# Minibinder variants against a DUF3768 domain-containing protein

The target was a DUF3768 domain-containing protein from Alphaproteobacteria.

Target sequence: MDASSHEQSTLIRDMNDAFRRTFAGGLVMTTQGVRDLPNDRQRQLLQALRSFNEFSEDNDPYGEHDFGAVTVGDDRFFWKIDYYDTDLAGHSPDATDPAVTRRVMTLMRADEY

Starting binder: RPLEDLTAWEIYEEVYERDPESELVRGKPLARRLIRELGLDIENILAVLDLKGPEPTVTFIPAAEFLQ

Modelled complex:
């Protein structure tokens, strides 16, 4: 990986971390299955998501911090951040540039995938 | 093999290979289209995807009702 690719990955990672920690700066999607959980389980899930830091070269090979799995009680969940253009129609032309990017974070139960 | 049995890396591999373009869950294209067609402000809404039927449905609620 050259230095330019590393710098781009770092910028993307920082933006993804900020979005995941605050839920601001993008669109959040979830499933009705998550919404059907008891309220305290939903809040525990959101806190686990905000504090998630279990990234490694094995599960995050590009260093973007754009995907993970969390466990709350006996339930497992996936989250993923994706980068769309400003129309949400296709890929962002430049994920490092918020002016041309719409970030979308999806949260779902593992058994809904 | 059920995703519940997979390690985090195996899940990443399954998800990335099957939908590298972020179509992780049915209904995401519908939600994106509706937001575009209705001109919704994405900063203040949550999209809720109901997957129980043969066709997904999408409901939009204020983000504050879930993300506080």
């Amino acid at each position: 990986m050259d230095a330019s690719s590393h710098e781009q990955s770092t910028l993307i990672r920082d933006m993804n971390d900020a979005f995941r920690r605050t839920f601001a700066g993008g669109l959040v999607m979830t499933t009705q299955g998550v919404r059907d959980l008891p309220n305290d389980r939903q809040r525990q899930l959101l806190q686990a998501l905000r504090s998630f830091n279990e990234f490694s070269e094995d599960n995050d090979p590009y260093g973007e911090h754009d995907f993970g799995a969390v466990t709350v009680g006996d339930d497992r969940f996936f989250w993923k951040i994706d980068y769309y253009d400003t129309d949400l129609a296709g890929h962002s032309p430049d994920a490092t540039d918020p002016a041309v990017t719409r970030r979308v974070m999806t949260l779902m139960r593992a058994d809904e995938y | 093999r059920p995703l519940e049995d997979l390690t985090a890396w195996e899940i990443y591999e399954e998800v990335y290979e099957r939908d590298p373009e972020s179509e992780l869950v049915r209904g995401k294209p519908l939600a994106r289209r509706l937001i575009r067609e209705l001109g919704l402000d994405i900063e203040n809404i949550l999209a809720v995807l109901d997957l129980k039927g043969p066709e997904p449905t999408v409901t939009f609620i204020p983000a504050a009702e879930f993300l506080q």

Every structure and outcome here reflects how a prediction model saw the interface, and none was measured in a laboratory.

## The last helix, the first helix and the paired strand

Round 1 changed the binder's glutamate 65 to aspartate and leucine 67 to phenylalanine, both in its last helix. Glu65 had grazed the target's Arg35, while Leu67 lay against target Phe23, Val28 and Leu46 and hydrogen-bonded through its backbone to Arg50. The variant ranked far lower than its parent, the starting design. Asp65 made no lasting contact, and Phe67 kept only target Phe23 and Leu46, suggesting that the ring fitted this hydrophobic patch less well than leucine.

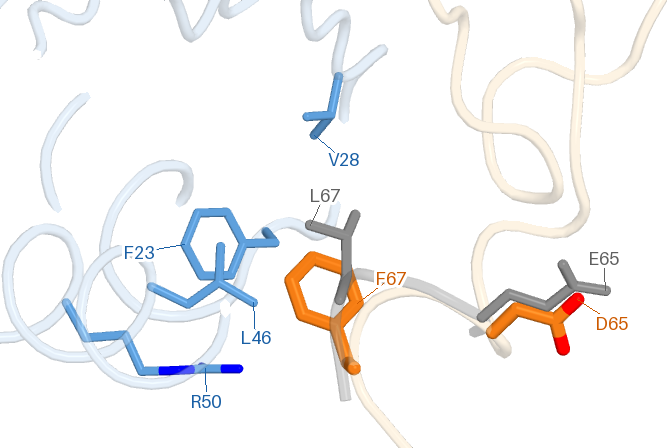
Leucine 67 to phenylalanine and glutamate 65 to aspartate, with old side chains gray, new ones orange, and target Phe23, Val28, Leu46 and Arg50 blue. Here and below, any dashes link polar atoms that lie close in one sampled model; some don't hold up in repeat predictions, and the text doesn't count them.

Round 2 changed isoleucine 11 to tryptophan and arginine 18 to phenylalanine in the first helix. Ile11 had rested on the target's Phe67 and Phe78, and Arg18 just reached target Tyr113. The predicted effect was strongly negative. The model could not place the binder reliably; tryptophan may have been too bulky beside the two target rings.

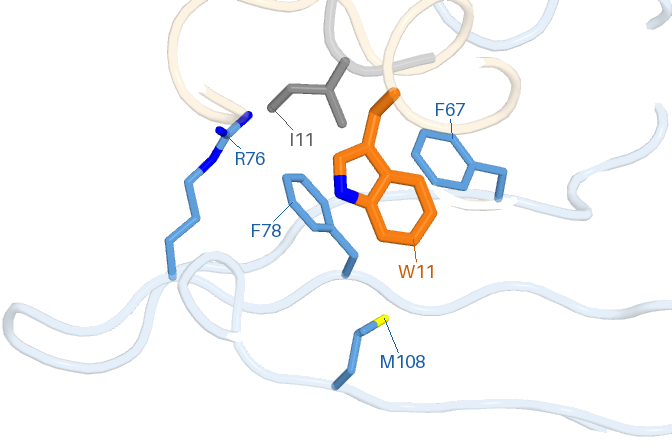
Isoleucine 11 to tryptophan, near target Phe67, Arg76, Phe78 and Met108.

In round 3, two binder loops changed, leucine 3 to phenylalanine and isoleucine 42 to valine. Leu3 had touched target Tyr113, and Ile42 target Leu27 and Arg102. The variant ranked level with the parent and was not kept. Val42 preserved both contacts, and Phe3 added target Phe78 to no evident benefit.

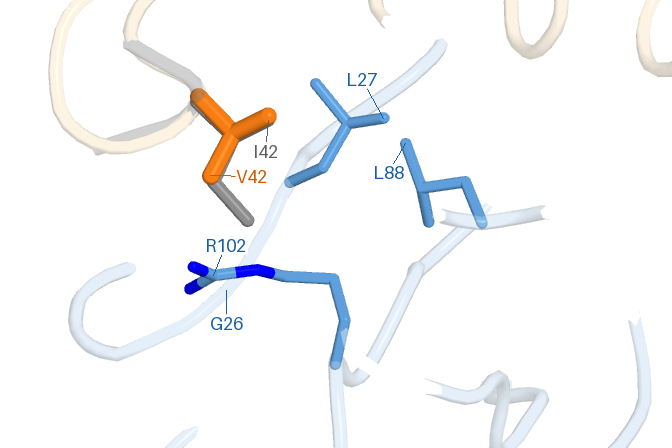
Isoleucine 42 to valine, near target Leu27 and Arg102.

Round 4 changed isoleucine 45 to valine and leucine 49 to arginine, in the binder strand that paired with the target. Ile45 had leaned on target Leu27, and Leu49 shared backbone hydrogen bonds with target Thr30 and Gln32. By the model, this variant was much less likely to bind. No dependable pose emerged. A long, charged side chain may have disturbed the strand pairing, although the valine could have contributed.

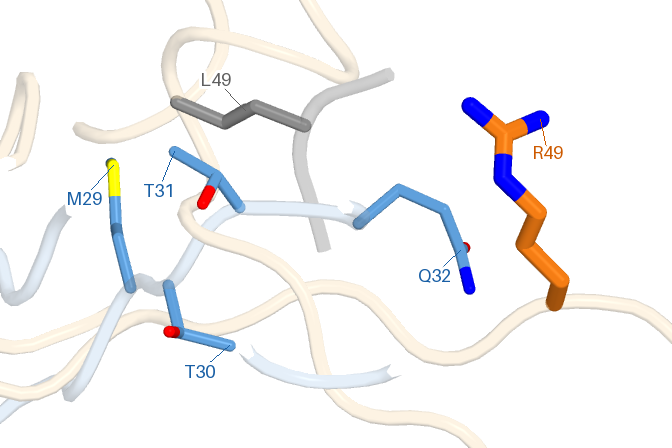
Leucine 49 to arginine, overlaid on the parent's pose beside target Met29 through Gln32.

Round 5 changed tryptophan 9 to histidine in the first helix and valine 25 to methionine in the second. Trp9 had covered Asp58, Asn59 and Pro61 in a target loop, and Val25 met target Met108. Predicted binding hardly moved, and the parent stayed. His9 still reached target Asn59 and Pro61, while Met25 had no stable partner, so neither original side chain seemed essential.

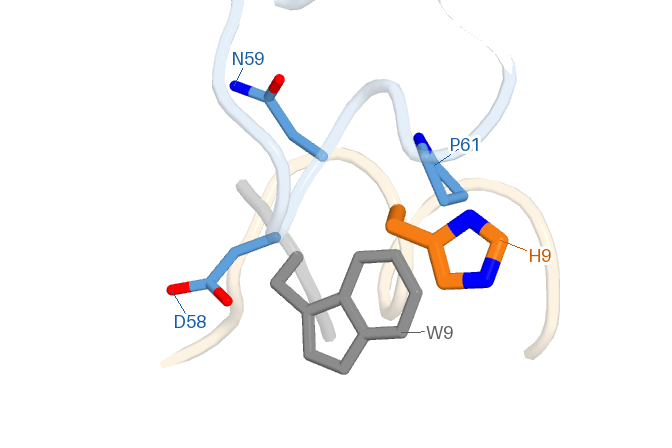
Tryptophan 9 to histidine, near target Asp58, Asn59 and Pro61.

Round 6 changed tryptophan 9 to arginine, facing that same target loop, and glutamate 23 to proline, where the second helix had brushed target Tyr84. The pair was predicted to boost binding, and this design became the parent. Arg9 lay against target Asn59, Pro61 and Phe67, hydrogen-bonded to the Asn59 backbone and formed a salt bridge with Asp66. Pro23 settled on target Thr31, Met108 and Tyr113, and binder Tyr12 gained target Phe78 and Met108. A positive charge plausibly suited the acidic loop, but the proline may have shared the credit.

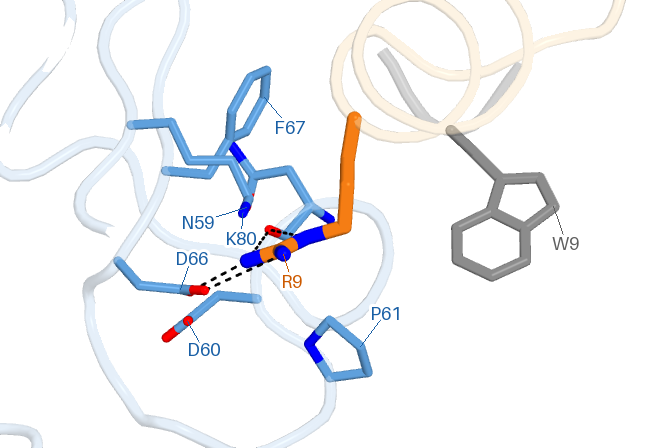
Tryptophan 9 to arginine, with the old binder overlaid on the new pose, near target Asn59, Pro61, Asp66 and Phe67.

Round 7 changed leucine 49 to tyrosine and leucine 67 to tyrosine. The first leucine had paired with target Thr30 and Gln32, and the second occupied the patch of target Phe23, Val28 and Leu46. The design ranked far lower. Tyr49 retained its backbone bonds and touched target Met29 and Thr31, whereas Tyr67 lost target Leu46 and Arg50. That again hinted at a poor fit for rings at 67, without clearing Tyr49.

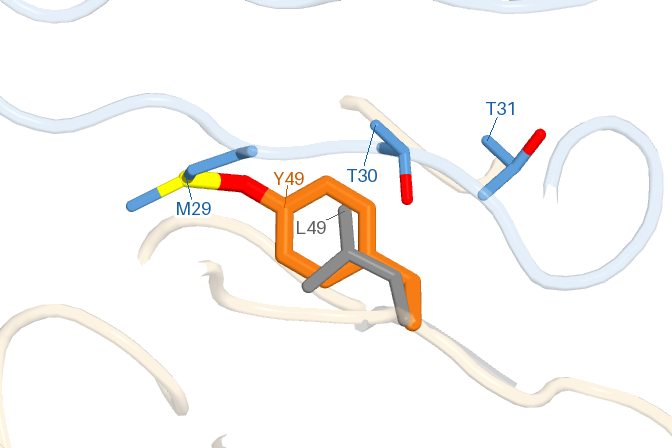
Leucine 49 to tyrosine, beside target Met29, Thr30 and Thr31.

## The aromatic contacts and the strand beside them

Round 8 changed tyrosine 12 to aspartate and, in the paired strand, leucine 49 to asparagine. Tyr12 had nestled among the target's Phe67, Phe78, Lys80 and Met108. These changes were predicted to diminish binding sharply. Asn49 kept the backbone bonds to target Thr30 and Gln32. Asp12 formed a salt bridge with target Lys80 but sat near the like charge of Asp82, probably a poor exchange for the ring's packing.

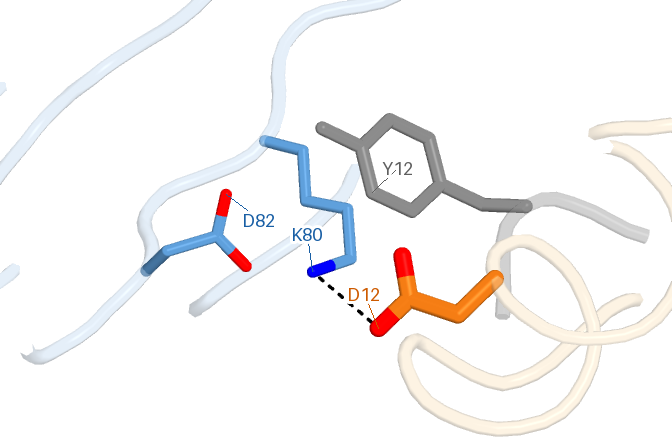
Tyrosine 12 to aspartate, with the old binder overlaid on the new pose, near target Lys80 and Asp82.

Round 9 changed aspartate 50 to lysine in the strand and phenylalanine 66 to threonine in the last helix. Asp50 had touched target Gln32, and Phe66 sat among target Val34, Arg35, Gln42, Leu46 and Leu107. The model judged the variant far less likely to bind. It gave no trustworthy pose, though threonine was perhaps too small and polar for that largely hydrophobic pocket.

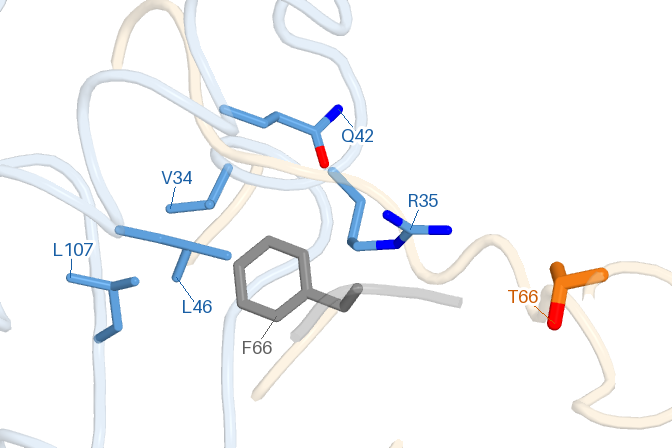
Phenylalanine 66 to threonine, overlaid on the parent's pose near target Val34, Arg35, Leu46 and Leu107.

In round 10, the changes were tyrosine 16 to lysine in the first helix and glutamate 21 to proline in the following loop. Tyr16 had contacted target Phe78, Met108, Ala110 and Tyr113 and hydrogen-bonded to the Ala110 backbone; Glu21 only skimmed target Tyr113. The predicted effect was large and negative. Neither new residue held a contact. Losing the ring seemed the likelier cause, although proline might also have distorted the loop.

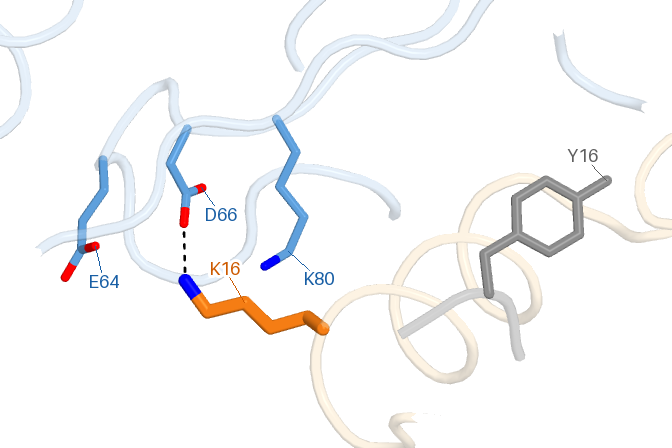
Tyrosine 16 to lysine, with the old binder overlaid on the new pose, and target Glu64, Asp66 and Lys80.

Round 11 changed serine 22 to glutamine in that loop and the binder's leucine 46 to valine in the strand. The serine had grazed target Tyr113, and the leucine lay across target Val28, Met29 and Thr30. The variant ranked higher and became the parent. Gln22 lightly touched target Glu112 and Tyr113, and Val46 kept only target Val28. Elsewhere, binder Leu51 reached target Glu112, and binder Glu65 formed a salt bridge with target Arg35. Valine's preference for strands may have helped, but the changes were not separated.

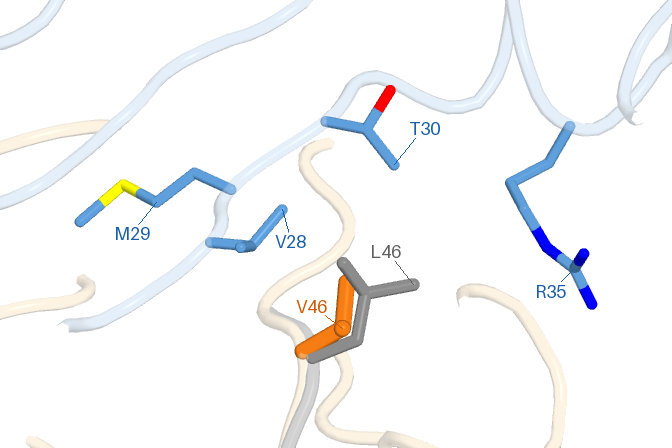
Binder leucine 46 to valine, near target Val28, Met29, Thr30 and Arg35.

Round 12 changed glutamate 43 to aspartate, just before the strand, and phenylalanine 66 to leucine. Glu43 had hydrogen-bonded to the backbone of target Gly25 and Gly26, while Phe66 filled its pocket around target Val34 and Leu107. The predicted effect was neutral, leaving the parent in place. Asp43 lost its hold, and Leu66 retained only target Arg35 and Leu46. A smaller hydrophobic residue apparently sufficed at 66.

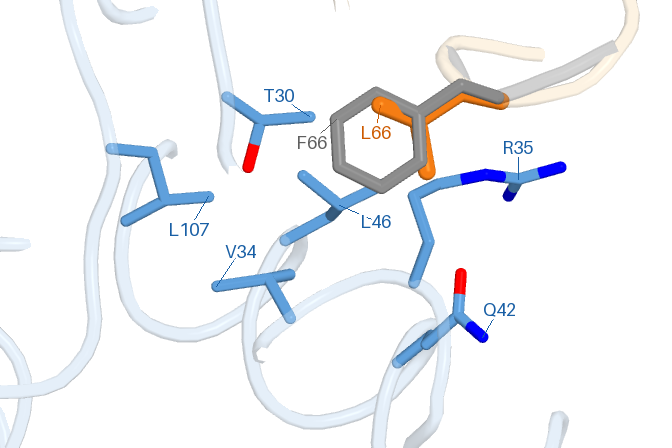
Phenylalanine 66 to leucine, near target Val34, Arg35, Leu46 and Leu107.

## The second helix

Round 13 changed leucine 3 to phenylalanine and, in the second helix, arginine 36 to valine. Leu3 by now had no lasting contact, and Arg36 rested against target Asp87. By the model, the variant was about as likely to bind as the parent, which stayed. Phe3 remained free, and Val36 met target Leu88, perhaps trading one peripheral contact for another.

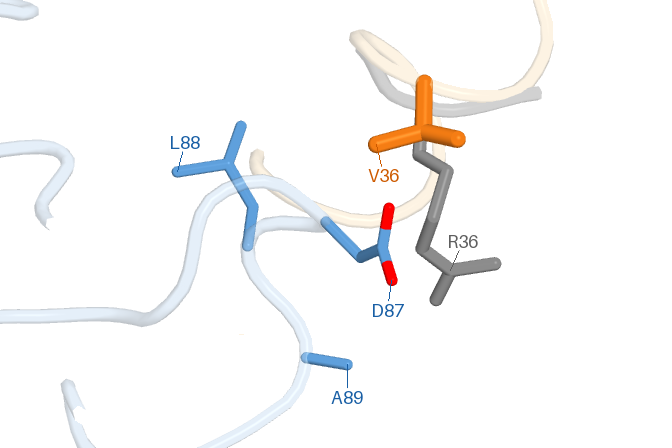
Arginine 36 to valine, near target Asp87, Leu88 and Ala89.

Round 14 changed lysine 28 to arginine and leucine 30 to alanine in the same helix. Lys28 had lain against target Met29 and Thr106 with a salt bridge to Asp82; Leu30 had no regular target partner. The ranking was essentially unchanged, and neither change was kept. Ala30 stayed clear of the target, and Arg28 preserved the packing without the bridge, suggesting that this charge pair contributed little.

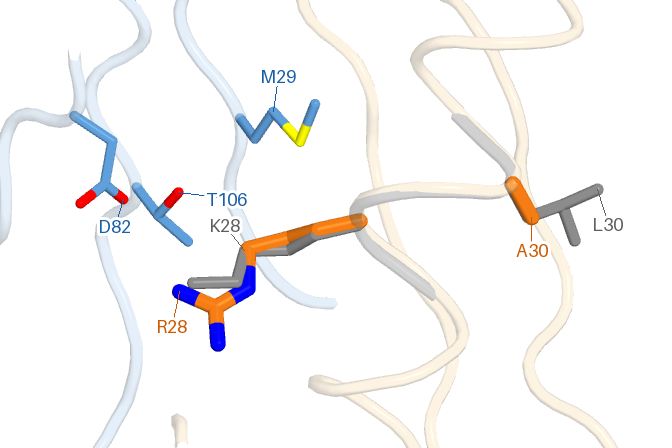
Lysine 28 to arginine and leucine 30 to alanine, with target Met29, Asp82 and Thr106.

## The first helix, the strand and its flanking loops

Round 15 changed valine 15 to glutamate and tyrosine 16 to phenylalanine. Both had touched target Tyr113; the tyrosine also met target Phe78, Met108 and Glu112 and hydrogen-bonded to the backbone of Ala110 and Glu112. The variant ranked alongside the parent without replacing it. Glu15 still met target Tyr113, and Phe16 kept the packing but no hydrogen bonds. Taken with round 10, this suggested that the ring mattered more than its hydroxyl.

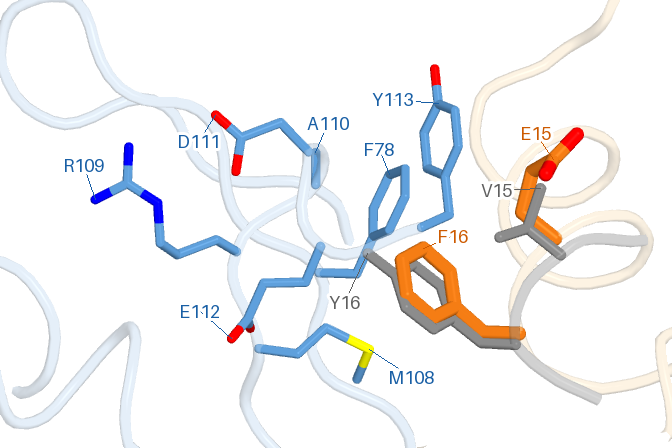
Tyrosine 16 to phenylalanine and valine 15 to glutamate, near target Phe78, Met108, Ala110, Glu112 and Tyr113.

Round 16 changed arginine 9 to methionine and, just past the strand, leucine 51 to phenylalanine. Arg9 had held target Asn59, Pro61, Asp66 and Phe67, and Leu51 touched target Thr31 and Glu112. The pair was predicted to diminish binding greatly. Met9 kept target Asn59 and Phe67 without the hydrogen bonds or salt bridge, and Phe51 lost target Glu112. Those polar bonds probably mattered, but earlier designs had managed without arginine, so Phe51 may also have hurt.

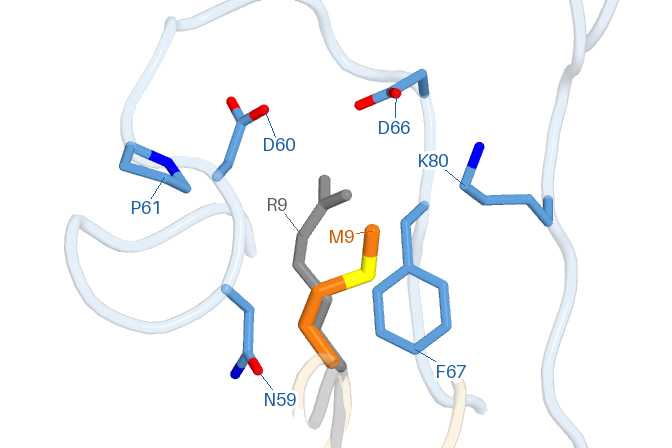
Arginine 9 to methionine, near target Asn59, Pro61, Asp66 and Phe67.

Round 17 changed leucine 49 to histidine and leucine 67 to isoleucine. Besides its backbone pairing, Leu49 now leaned on target Met29, while Leu67 touched target Phe23 and Val28. Binding became far less likely, by the model. With no reliable pose, contacts could not explain the drop, though both positions had figured in earlier losses.

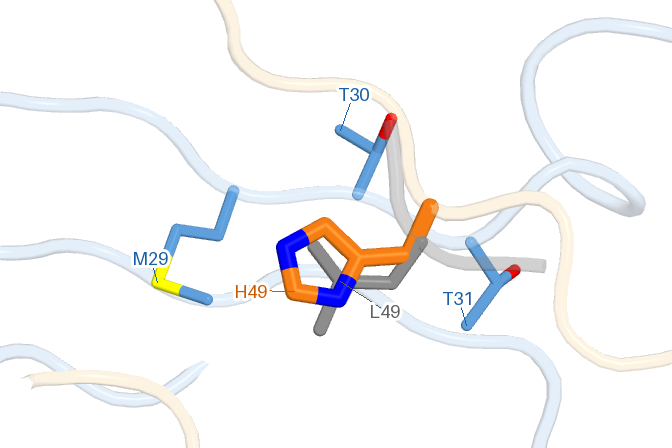
Leucine 49 to histidine, beside target Met29, Thr30 and Thr31.

In round 18, the changes were tyrosine 12 to glutamine and isoleucine 45 to tryptophan. Tyr12 had sat among target Phe67, Phe78, Lys80 and Met108, and Ile45 on target Leu27. The variant ranked lower. Gln12 lost target Met108 but kept the others and hydrogen-bonded to Tyr113, while Trp45 only brushed target Leu27 and Val28. Neutral glutamine preserved packing that aspartate had lost, which may explain the milder fall than in round 8.

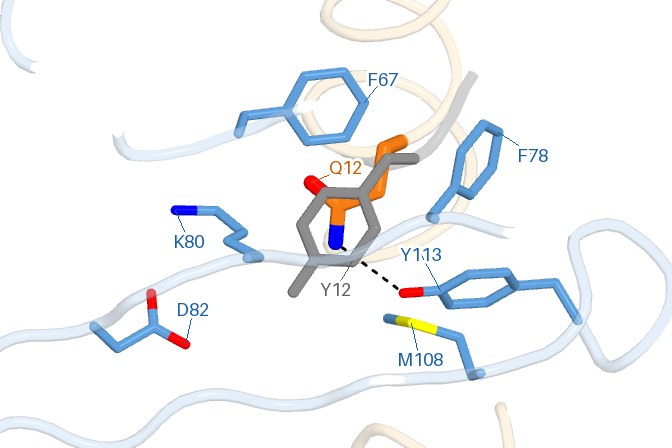
Tyrosine 12 to glutamine, near target Phe67, Phe78, Lys80, Met108 and Tyr113.

Round 19 combined leucine 3 to phenylalanine with glutamate 43 to aspartate. Leu3 had been unengaged, and Glu43 bonded to target Gly25 and Gly26. The predicted effect was negligible, and the parent stood. Neither new residue held the target, again suggesting that those hydrogen bonds were dispensable.

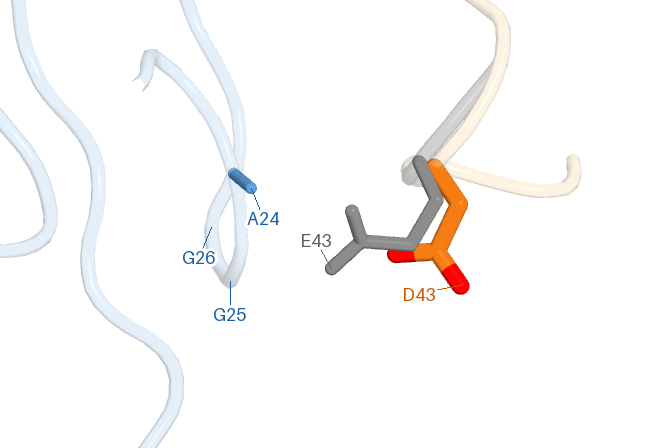
Glutamate 43 to aspartate, near target Ala24, Gly25 and Gly26.

## The whole interface

The best design came from round 11 and ranked far higher than the start, with a confidently predicted interface. It carried tryptophan 9 to arginine, serine 22 to glutamine, glutamate 23 to proline and leucine 46 to valine.

Final binder: RPLEDLTAREIYEEVYERDPEQPLVRGKPLARRLIRELGLDIENIVAVLDLKGPEPTVTFIPAAEFLQ

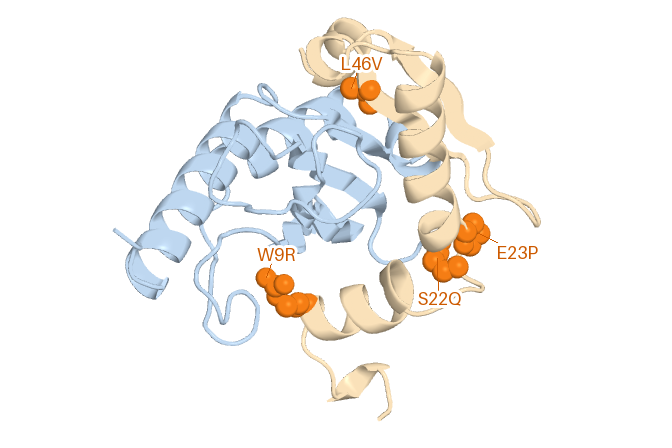
The final complex, with the target pale blue, the binder pale orange and side chains that differ from the start as orange spheres.

The predictions favored a binder strand paired through Ala47 and Leu49 with the backbone of target Val28, Thr30 and Gln32, and helices covering the nearby hydrophobic surfaces. In the first helix they favored arginine at 9 by the target's acidic loop, isoleucine at 11, tyrosine at 12 and an aromatic ring at 16 over target Phe78 and Met108. Elsewhere in the binder they favored phenylalanine or leucine at 66 and leucine at 49 and 67, with Gln22, Pro23 and Val46 accompanying the gains. Binder positions 3, 36, 42 and 43 tolerated the changes tried.

Because changes came in pairs, individual blame remained an inference, but the predictions disfavored tryptophan at 11, polar or charged replacements for the rings at 12, 16 and 66, and every substitute tried for the leucines at 49 and 67.